The starting design is an antibody Fv that sits across the helices of a bacterial four helix bundle protein.

Target sequence: MEKFNFEELKVYQKSLMLIDEVYKQTRHFPKEEIYGLTSQFRRAASSIALNISEGAGSTNPEFRRYLQIALNSVKECVVCVEIAKRQSFIKKDDYDKFRNNLAELSKMITSLMKYLNK

Starting design: VH: QVQLVQSGAEVKKPGASVKVSCKAFGYRASRLNIHWVRQAPGQGLEWVGWINMYFGYTNYAQKFQGRVTMTRDTSISTAYMELSRLRSDDTAVYYCARLNSRGLVFDIWGQGTMVTVSS VL: DIQMTQSPSSVSASVGDRVTIACRASESIFNYLNWYQQRPGKAPQLLIYAASTLQSGVPSRFSGSGSGTDFTLTINSLQPEDFATYYCQQLNIWSATFGGGTKLEIK

Computed backbone of the complex, before any changes:
């Protein structure tokens, strides 16, 4: 129970850290992307934290449903990072950091969903 | 429906602290993000920070770092904002507001708490 | 930090008039722009979110438009209860920024 509550807080905090990095990096994206990739990436990243927060403290099935939405948003962020790399909007080091952070979030969310299934 | 009810008006001396409460009623009240916004007499709205009611995570405007502390008591669905080392320019109405995560808006506001800092 | 600039700071108008209030963001915020109405002595109330979507219960004489950096609140056929102060607001998951406000007064 206490370990579970710690894991909920940890995934929430990691999602907020990701959003911070997304805003930092997308500020340097070309201005023509303001309505395109920049907007999509920021929206998808924010959706992760919002859904974790909305589902936390609810019943196990309800929380799993919100976590699935958050996980889909993680996948959307991966697509945004791949596009940003192909367009040379971010450097390889920043791309690697994004991919590592998103992979960790995916694992944490998936692990939490499996725990709630019991 | 969610409703936010704040504590009553306060009169404080410079250098003191004030703690304003914001009690949430209604569905999912214990899971809200509660924002605090102040308004000095005759002035505009100024954002202070927020607290997540479930996690207790906080984020403060840079202007208030080191002077503001936001807490909550989940057993009574109440958020608190404490502002220390009060100055006369902290005289304001302090509002709490709910973040509606679906629309990223403050759709529910408390009635406001007047805090007066005077000698 | 994103700055929000409202104009005009005040406007005098008569019942029945059409009033337009402008809000400019220092950088693009797409459509993440909200409008609030504040009557004297009262808490702000949400009018419009996502730049153009009316909150439930808000009269259709209110409308919002714009995206990116330039946004407009329009009040068609002003009513006595519309004399108030109006605020635009940028809000993301981290923080909020309000415009300086536009006070709408009876001429």
């Amino acid at each position: 129970m206490e370990k579970f509550n710690f894991e909920e807080l940890k995934v929430y905090q990691k999602s907020l850290m990701l959003i911070d990095e997304v805003y930092k990096q997308t500020r340097h994206f070309p201005k023509e992307e303001i309505y395109g990739l920049t907007s999509q990436f920021r929206r998808a990243a924010s959706s992760i934290a919002l859904n974790i927060s909305e589902g936390a403290g609810s019943t196990n099935p309800e929380f799993r449903r919100y976590l699935q939405i958050a996980l889909n948003s993680v996948k959307e962020c991966v697509v945004c990072v791949e596009i940003a790399k192909r367009q040379s909007f971010i450097k390889k080091d920043d791309y690697d950091k994004f991919r590592n952070n998103l992979a960790e979030l995916s694992k944490m969310i998936t692990s939490l969903m499996k725990y709630l299934n019991k | 429906q969610v409703q936010l009810v704040q504590s009553g008006a306060e009169v404080k001396k410079p250098g003191a602290s004030v703690k304003v409460s914001c009690k949430a009623f209604g569905y999912r009240a214990s899971r809200l993000n509660i924002h605090w916004v102040r308004q000095a007499p005759g002035q505009g709205l100024e954002w202070v920070g927020w607290i997540n009611m479930y996690f207790g995570y906080t984020n403060y405007a840079q202007k208030f770092q080191g002077r503001v502390t936001m807490t909550r008591d989940t057993s009574i669905s109440t958020a608190y904002m404490e502002l220390s080392r009060l100055r006369s320019d902290d005289t304001a109405v302090y509002y709490c507001a709910r973040l509606n995560s679906r629309g990223l808006v403050f759709d529910i506001w408390g009635q406001g708490t007047m805090v007066t800092v005077s000698s | 930090d994103i700055q929000m600039t409202q104009s005009p700071s005040s406007v005098s108008a008569s019942v029945g008039d059409r009033v337009t209030i402008a809000c400019r963001a220092s950088e693009s915020i797409f459509n993440y722009l909200n409008w609030y109405q504040q009557r004297p002595g009262k808490a702000p109330q949400l009018l419009i979110y996502a730049a153009s979507t009316l909150q439930s219960g808000v009269p259709s004489r209110f409308s919002g438009s714009g995206s990116g950096t330039d946004f407009t609140l329009t009040i068609n056929s002003l009513q006595p209860e519309d004399f108030a102060t109006y605020y635009c607001q940028q809000l993301n998951i981290w923080s909020a920024t309000f415009g300086g406000g536009t006070k709408l007064e009876i001429k």

Nothing here has been measured: both the structures and the effects on binding are a model's predictions. Numbering runs sequentially along each chain, and binder residues are marked heavy or light.

Heavy Tyr54, Phe55 and Tyr57 in CDR-H2 cover the target helix from Glu8 to Leu16 and the loop around Ala56, while CDR-H1 reaches target Glu54, Gly57 and Glu62. In CDR-L3, light Ile93 and Trp94 rest against target Leu16, Ile19, Asp20 and Leu50. Each design below is made from, and compared with, the current lead, which at first is the starting design.

## Design 1: heavy R28H

Heavy Arg28 in CDR-H1 forms salt bridges with target Glu54 and Glu62 and a hydrogen bond to Tyr66. What happens when a shorter, mostly uncharged histidine replaces it?

The substitution is predicted to be neutral and is not kept. Histidine hydrogen-bonds to target Glu62, and heavy Tyr54 gains a hydrogen bond to target Asn5. These may compensate, or the salt bridges may be worth little.

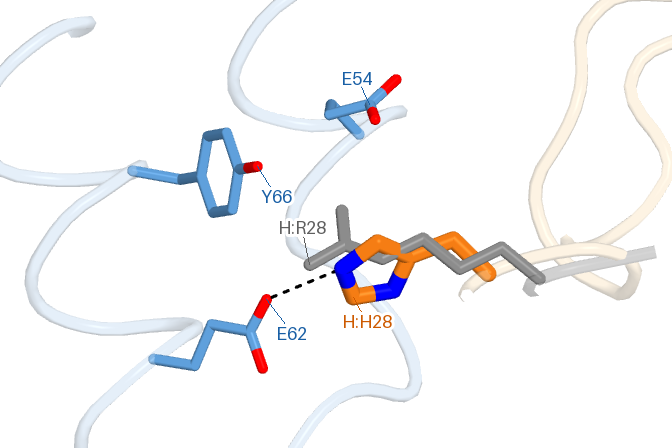
Heavy R28H near target Glu54, Glu62 and Tyr66, with the old side chain gray, the new one orange and target residues blue. Only one of the repeated predictions is pictured each time, with dashes for its possible hydrogen bonds; only those that persist from model to model count as bonds in the text.

## Design 2: heavy R28E

What if the same arginine, paired with target Glu54 and Glu62, becomes a negatively charged glutamate?

Predicted binding stays about the same, and the current lead stands. Heavy Glu28 lies near the like charge of target Glu62, while heavy Tyr54 again bonds to target Asn5. Tolerance of a reversed charge suggests that this pairing contributes little, perhaps because water screens it.

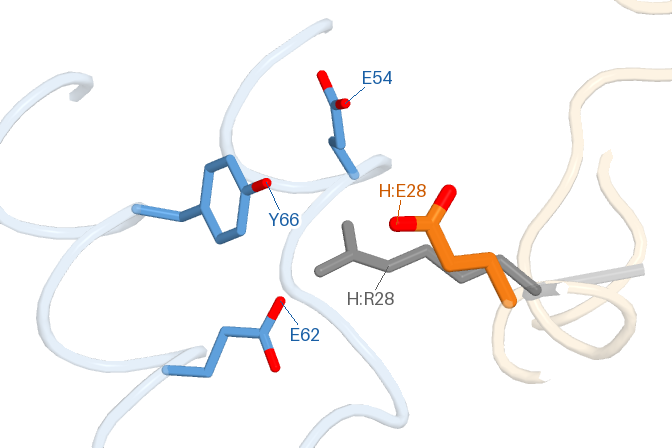
Heavy R28E beside target Glu54, Glu62 and Tyr66.

## Design 3: heavy G103S

Heavy Gly103 in CDR-H3 makes no lasting contact with the target. How does serine fare there?

This design is expected to be a stronger binder and becomes the current lead. Serine makes no lasting contact either. Elsewhere, heavy Asn33 gains a hydrogen bond to target Ser53, light Trp94 shifts from target Leu16 to Tyr23, and heavy Arg28 loses its bond to target Tyr66. Replacing flexible glycine may steady the loop, but the contacts give no clear explanation.

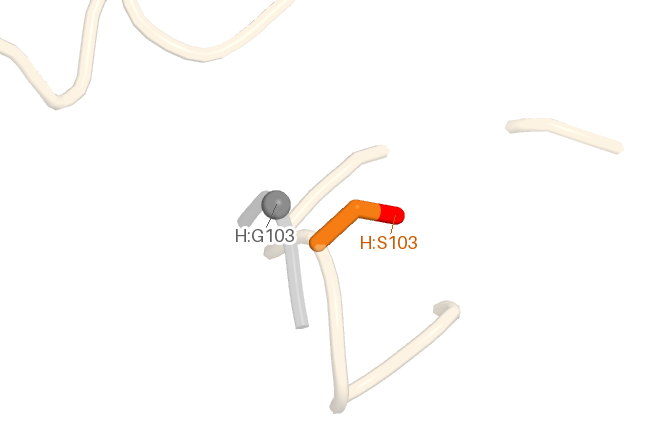
Heavy G103S, with no target residue close enough to draw.

## Design 4: heavy R31Y

Heavy Arg31 in CDR-H1 lies against target Gly57 and Ser58 and hydrogen-bonds to the Gly57 backbone. What does tyrosine do in its place?

Tyrosine is predicted to diminish binding and is dropped. It still touches target Gly57, but loses the hydrogen bond and the Ser58 contact. Among other shifts, heavy Arg28 gives up its salt bridge to target Glu54. A rigid ring probably follows this target loop less well than a long, flexible hydrogen-bond donor.

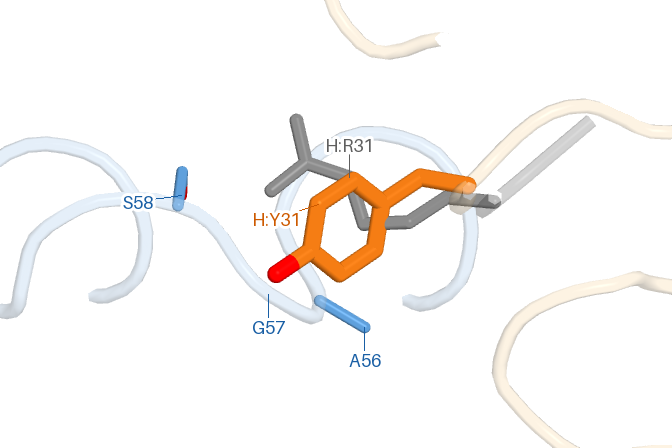
Heavy R31Y with target Ala56, Gly57 and Ser58.

## Design 5: heavy N52P

Heavy Asn52 in CDR-H2 hydrogen-bonds to target Ser53. What follows from substituting proline?

The design is expected to be a far weaker binder and is set aside. It cannot be placed reliably on the target, so its contacts are unknown. Proline restricts the backbone and lacks an amide hydrogen, which may distort the loop carrying heavy Tyr54, Phe55 and Tyr57.

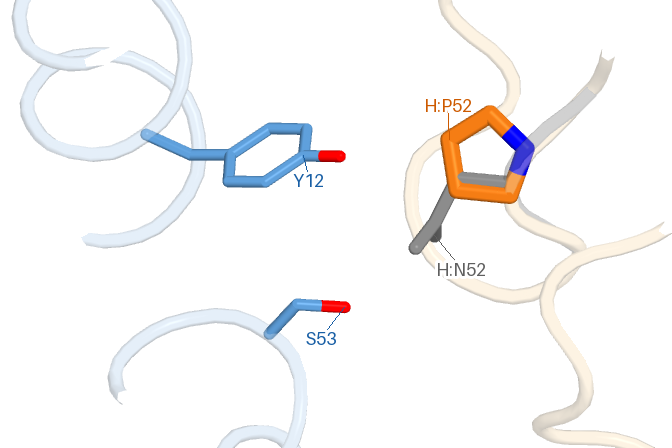
Heavy N52P laid onto the earlier design's pose, near target Tyr12 and Ser53.

## Design 6: heavy Y57W

Heavy Tyr57 in CDR-H2 rests along target Tyr12, Gln13 and Leu16. How does the larger aromatic tryptophan compare?

It is predicted to be strongly deleterious, so tyrosine stays. No trustworthy arrangement of the complex emerges, leaving no contacts to explain the loss. One possibility is that the indole is too bulky to lie against this helix.

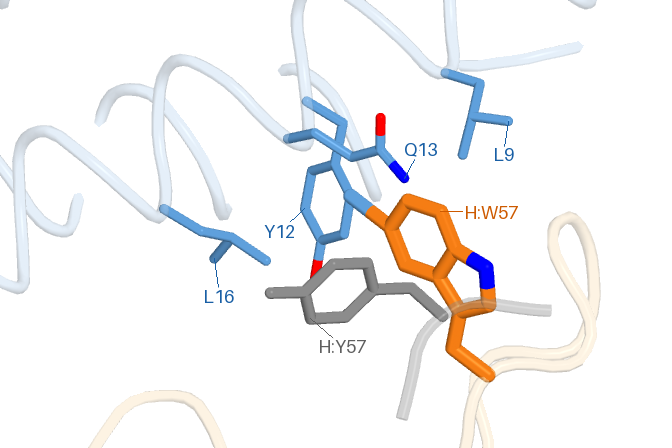
Heavy Y57W with target Leu9, Tyr12, Gln13 and Leu16.

## Design 7: light I93F

Light Ile93 in CDR-L3 touches target Leu16, Ile19 and Leu50. What is the effect of phenylalanine here?

The substitution is predicted to boost binding and joins heavy G103S in the current lead. The ring keeps those contacts and also reaches target Ser46 and Ala49, probably filling the hydrophobic groove between the helices more completely. Elsewhere, heavy Tyr27 gains a hydrogen bond to target Glu62, while heavy Asn33 and Asn52 lose theirs to target Ser53.

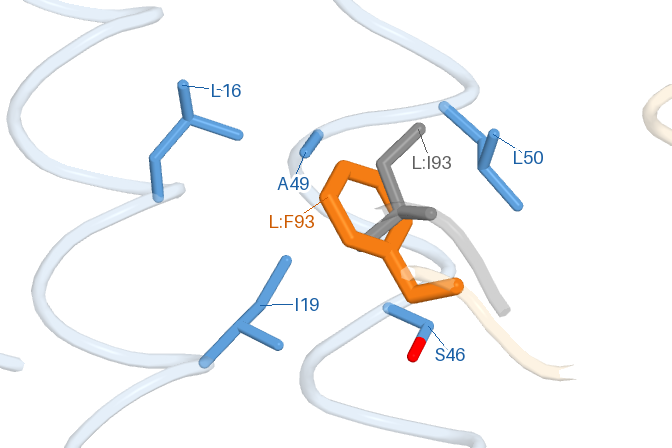
Light I93F among target Leu16, Ile19, Ser46, Ala49 and Leu50.

## Design 8: heavy Y54Q

Heavy Tyr54 in CDR-H2 hydrogen-bonds to target Glu8 and lies over Ala56 and Gly57. What comes of exchanging it for glutamine?

Binding is expected to be much the same, and the current lead is retained. Glutamine keeps only the contact with target Ala56. Gains nearby may offset the losses: heavy Asn52 bonds to target Ser53 again, and heavy Leu32 meets target Glu54.

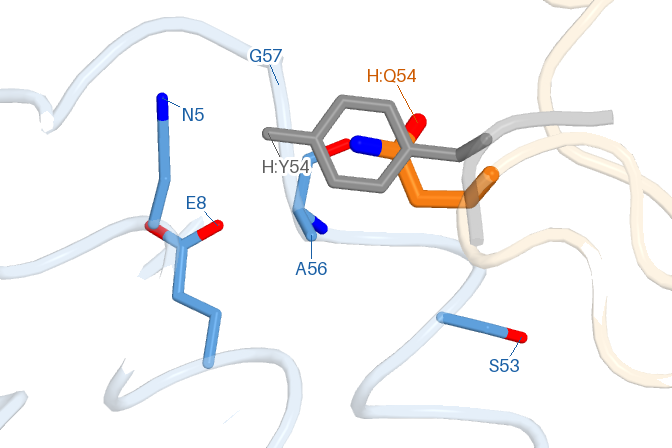
Heavy Y54Q near target Asn5, Glu8, Ser53, Ala56 and Gly57.

## Design 9: light Y32E

Light Tyr32 in CDR-L1 leans on target Arg43. How does the design respond to glutamate at this position?

Glutamate is predicted to be beneficial and is carried into the current lead. It forms a salt bridge with the neighboring target Arg42, so an acidic side chain plausibly suits this basic patch better than a neutral ring. Meanwhile, target Glu54 gains a contact with heavy Arg31 and loses its salt bridge to heavy Arg28.

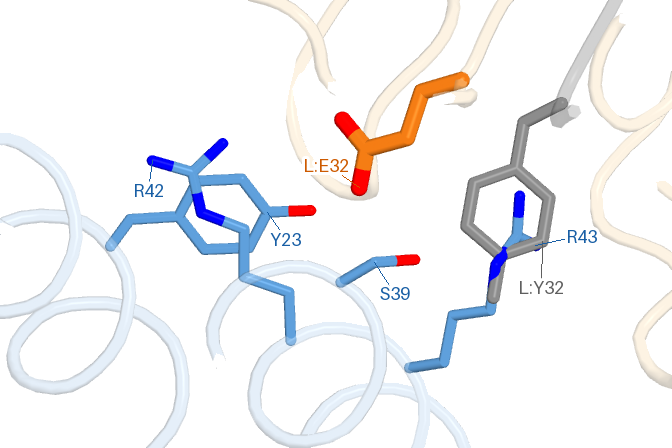
Light Y32E with target Tyr23, Ser39, Arg42 and Arg43.

## Design 10: heavy N52V

In the current lead, heavy Asn52 touches target Tyr12 and hydrogen-bonds to Ser53. What happens with valine, similar in size but nonpolar?

This substitution is predicted to be neutral and is not adopted. Valine only grazes those target residues, while light Glu32 gains a hydrogen bond to target Ser39. The asparagine's bond therefore seems dispensable, which points to backbone shape as the likelier problem with proline.

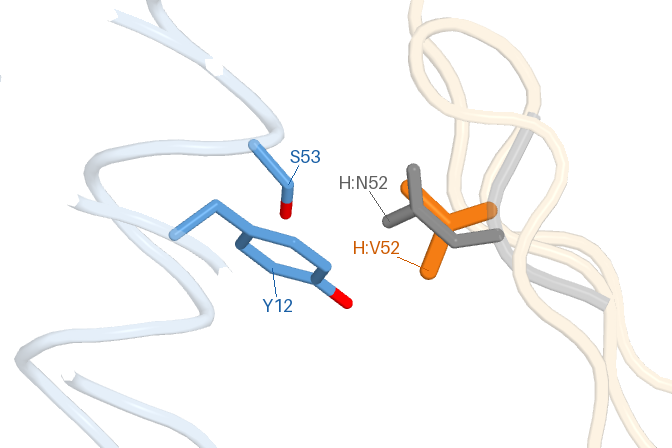
Heavy N52V beside target Tyr12 and Ser53.

## Design 11: heavy R102Q

Heavy Arg102 in CDR-H3 brushes target Asn51 and Ile69. What does a switch to uncharged glutamine bring?

The design is expected to bind about as well as the current lead, which stays in place. Glutamine has no persistent target contact, and the other contacts are unchanged. The arginine probably contributes little to begin with.

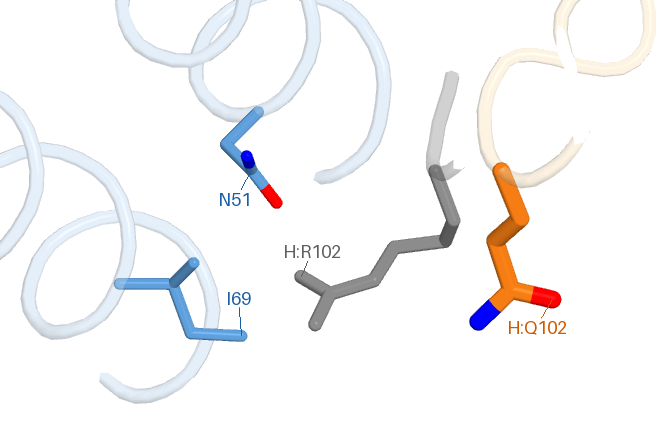
Heavy R102Q near target Asn51 and Ile69.

## Design 12: light F93L

Light Phe93 contacts target Leu16, Ile19, Ser46, Ala49 and Leu50, and its backbone hydrogen-bonds to target Tyr23. How does leucine, also hydrophobic, perform?

Leucine is predicted to diminish binding sharply, so phenylalanine remains. It holds on to target Ile19, Ser46 and Leu50 but loses Leu16, Ala49 and the bond to Tyr23. Heavy Phe55 also parts from target Ile52 and Ser53, although some contacts form elsewhere. Since isoleucine also trails phenylalanine, the groove appears to favor a larger, flat side chain over hydrophobicity alone.

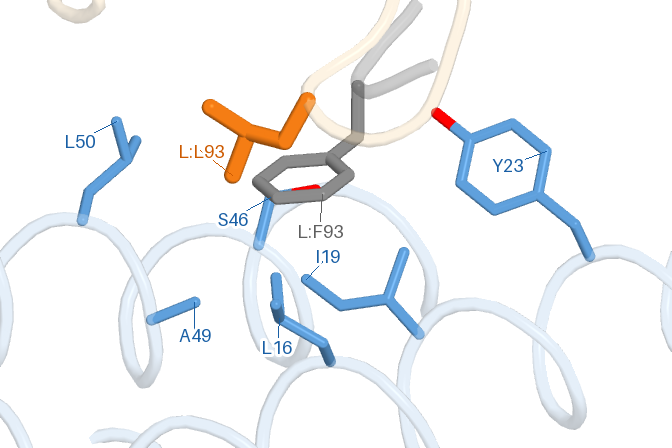
Light F93L among target Leu16, Ile19, Tyr23, Ser46, Ala49 and Leu50.

## Design 13: heavy R28G

Heavy Arg28 now lies against target Glu54, Glu62 and Tyr66, with a salt bridge to Glu62 and hydrogen bonds to Tyr66 and the Glu54 backbone. What if glycine removes the side chain?

The change is predicted to be neutral and is not carried forward. Glycine makes no sustained target contact, and heavy Arg31 loses touch with target Glu54. Together with the histidine and glutamate results, this suggests that a well-connected side chain can add little net binding energy.

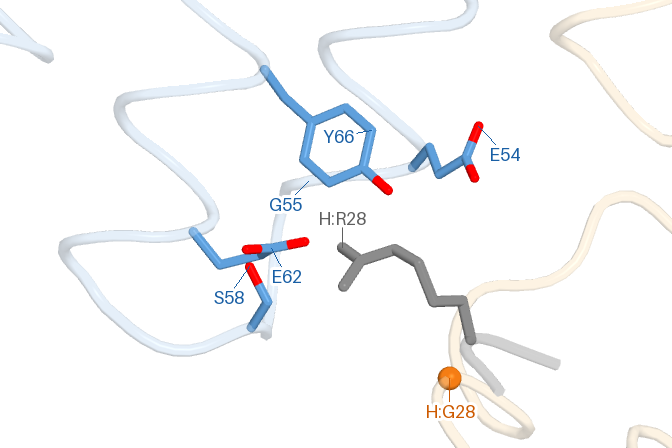
Heavy R28G with target Glu54, Gly55, Ser58, Glu62 and Tyr66.

## Design 14: heavy Y27V

Heavy Tyr27 in CDR-H1 hydrogen-bonds to target Glu62. What results from the smaller valine?

Little change in binding is predicted, and the current lead holds. Valine does not engage the target, and heavy Arg31 again loses its contact with target Glu54. The tyrosine's hydrogen bond may offer little advantage over bonding to water.

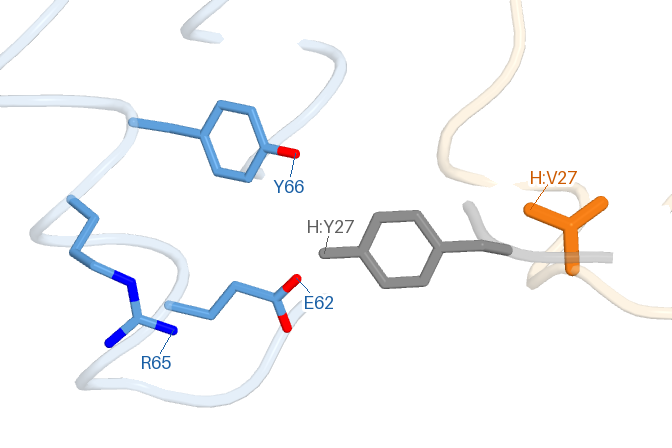
Heavy Y27V near target Glu62, Arg65 and Tyr66.

## What the predictions favor

The best overall is design 9, which combines heavy G103S with light Y32E/I93F. It is expected to be a far stronger binder than the starting design, and its interface is modelled with confidence.

Final design: VH: QVQLVQSGAEVKKPGASVKVSCKAFGYRASRLNIHWVRQAPGQGLEWVGWINMYFGYTNYAQKFQGRVTMTRDTSISTAYMELSRLRSDDTAVYYCARLNSRSLVFDIWGQGTMVTVSS VL: DIQMTQSPSSVSASVGDRVTIACRASESIFNELNWYQQRPGKAPQLLIYAASTLQSGVPSRFSGSGSGTDFTLTINSLQPEDFATYYCQQLNFWSATFGGGTKLEIK

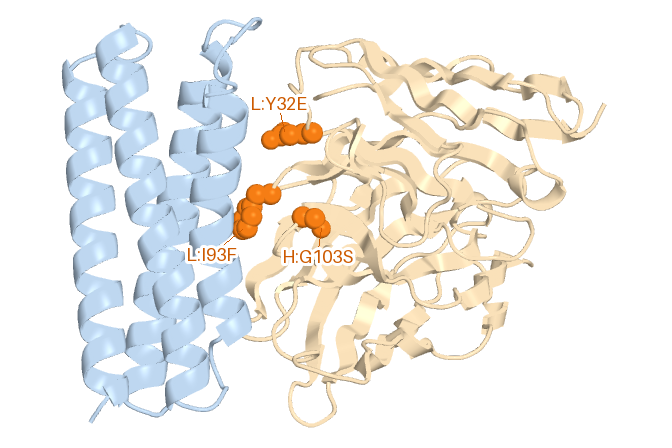
The whole final complex, with the target pale blue, the binder pale orange and the side chains that differ from the start as orange spheres.

On the light chain, the predictions favor phenylalanine at 93, in the groove lined by target Leu16, Ile19, Ala49 and Leu50, and an acidic residue at 32, facing target Arg42. On the heavy chain, they favor tyrosine at 57 against target Tyr12 and Leu16, flexible arginine at 31 beside target Ser58, and serine over glycine at 103. Heavy Phe55 and light Trp94 also make broad contacts, though their importance is untested.

Heavy positions 27, 28, 54 and 102 tolerate the single substitutions tried, without predicted gain, and heavy 52 accepts asparagine or valine. The predictions argue against tyrosine at heavy 31 and, most strongly, against proline at heavy 52, tryptophan at heavy 57 and leucine in place of the ring at light 93.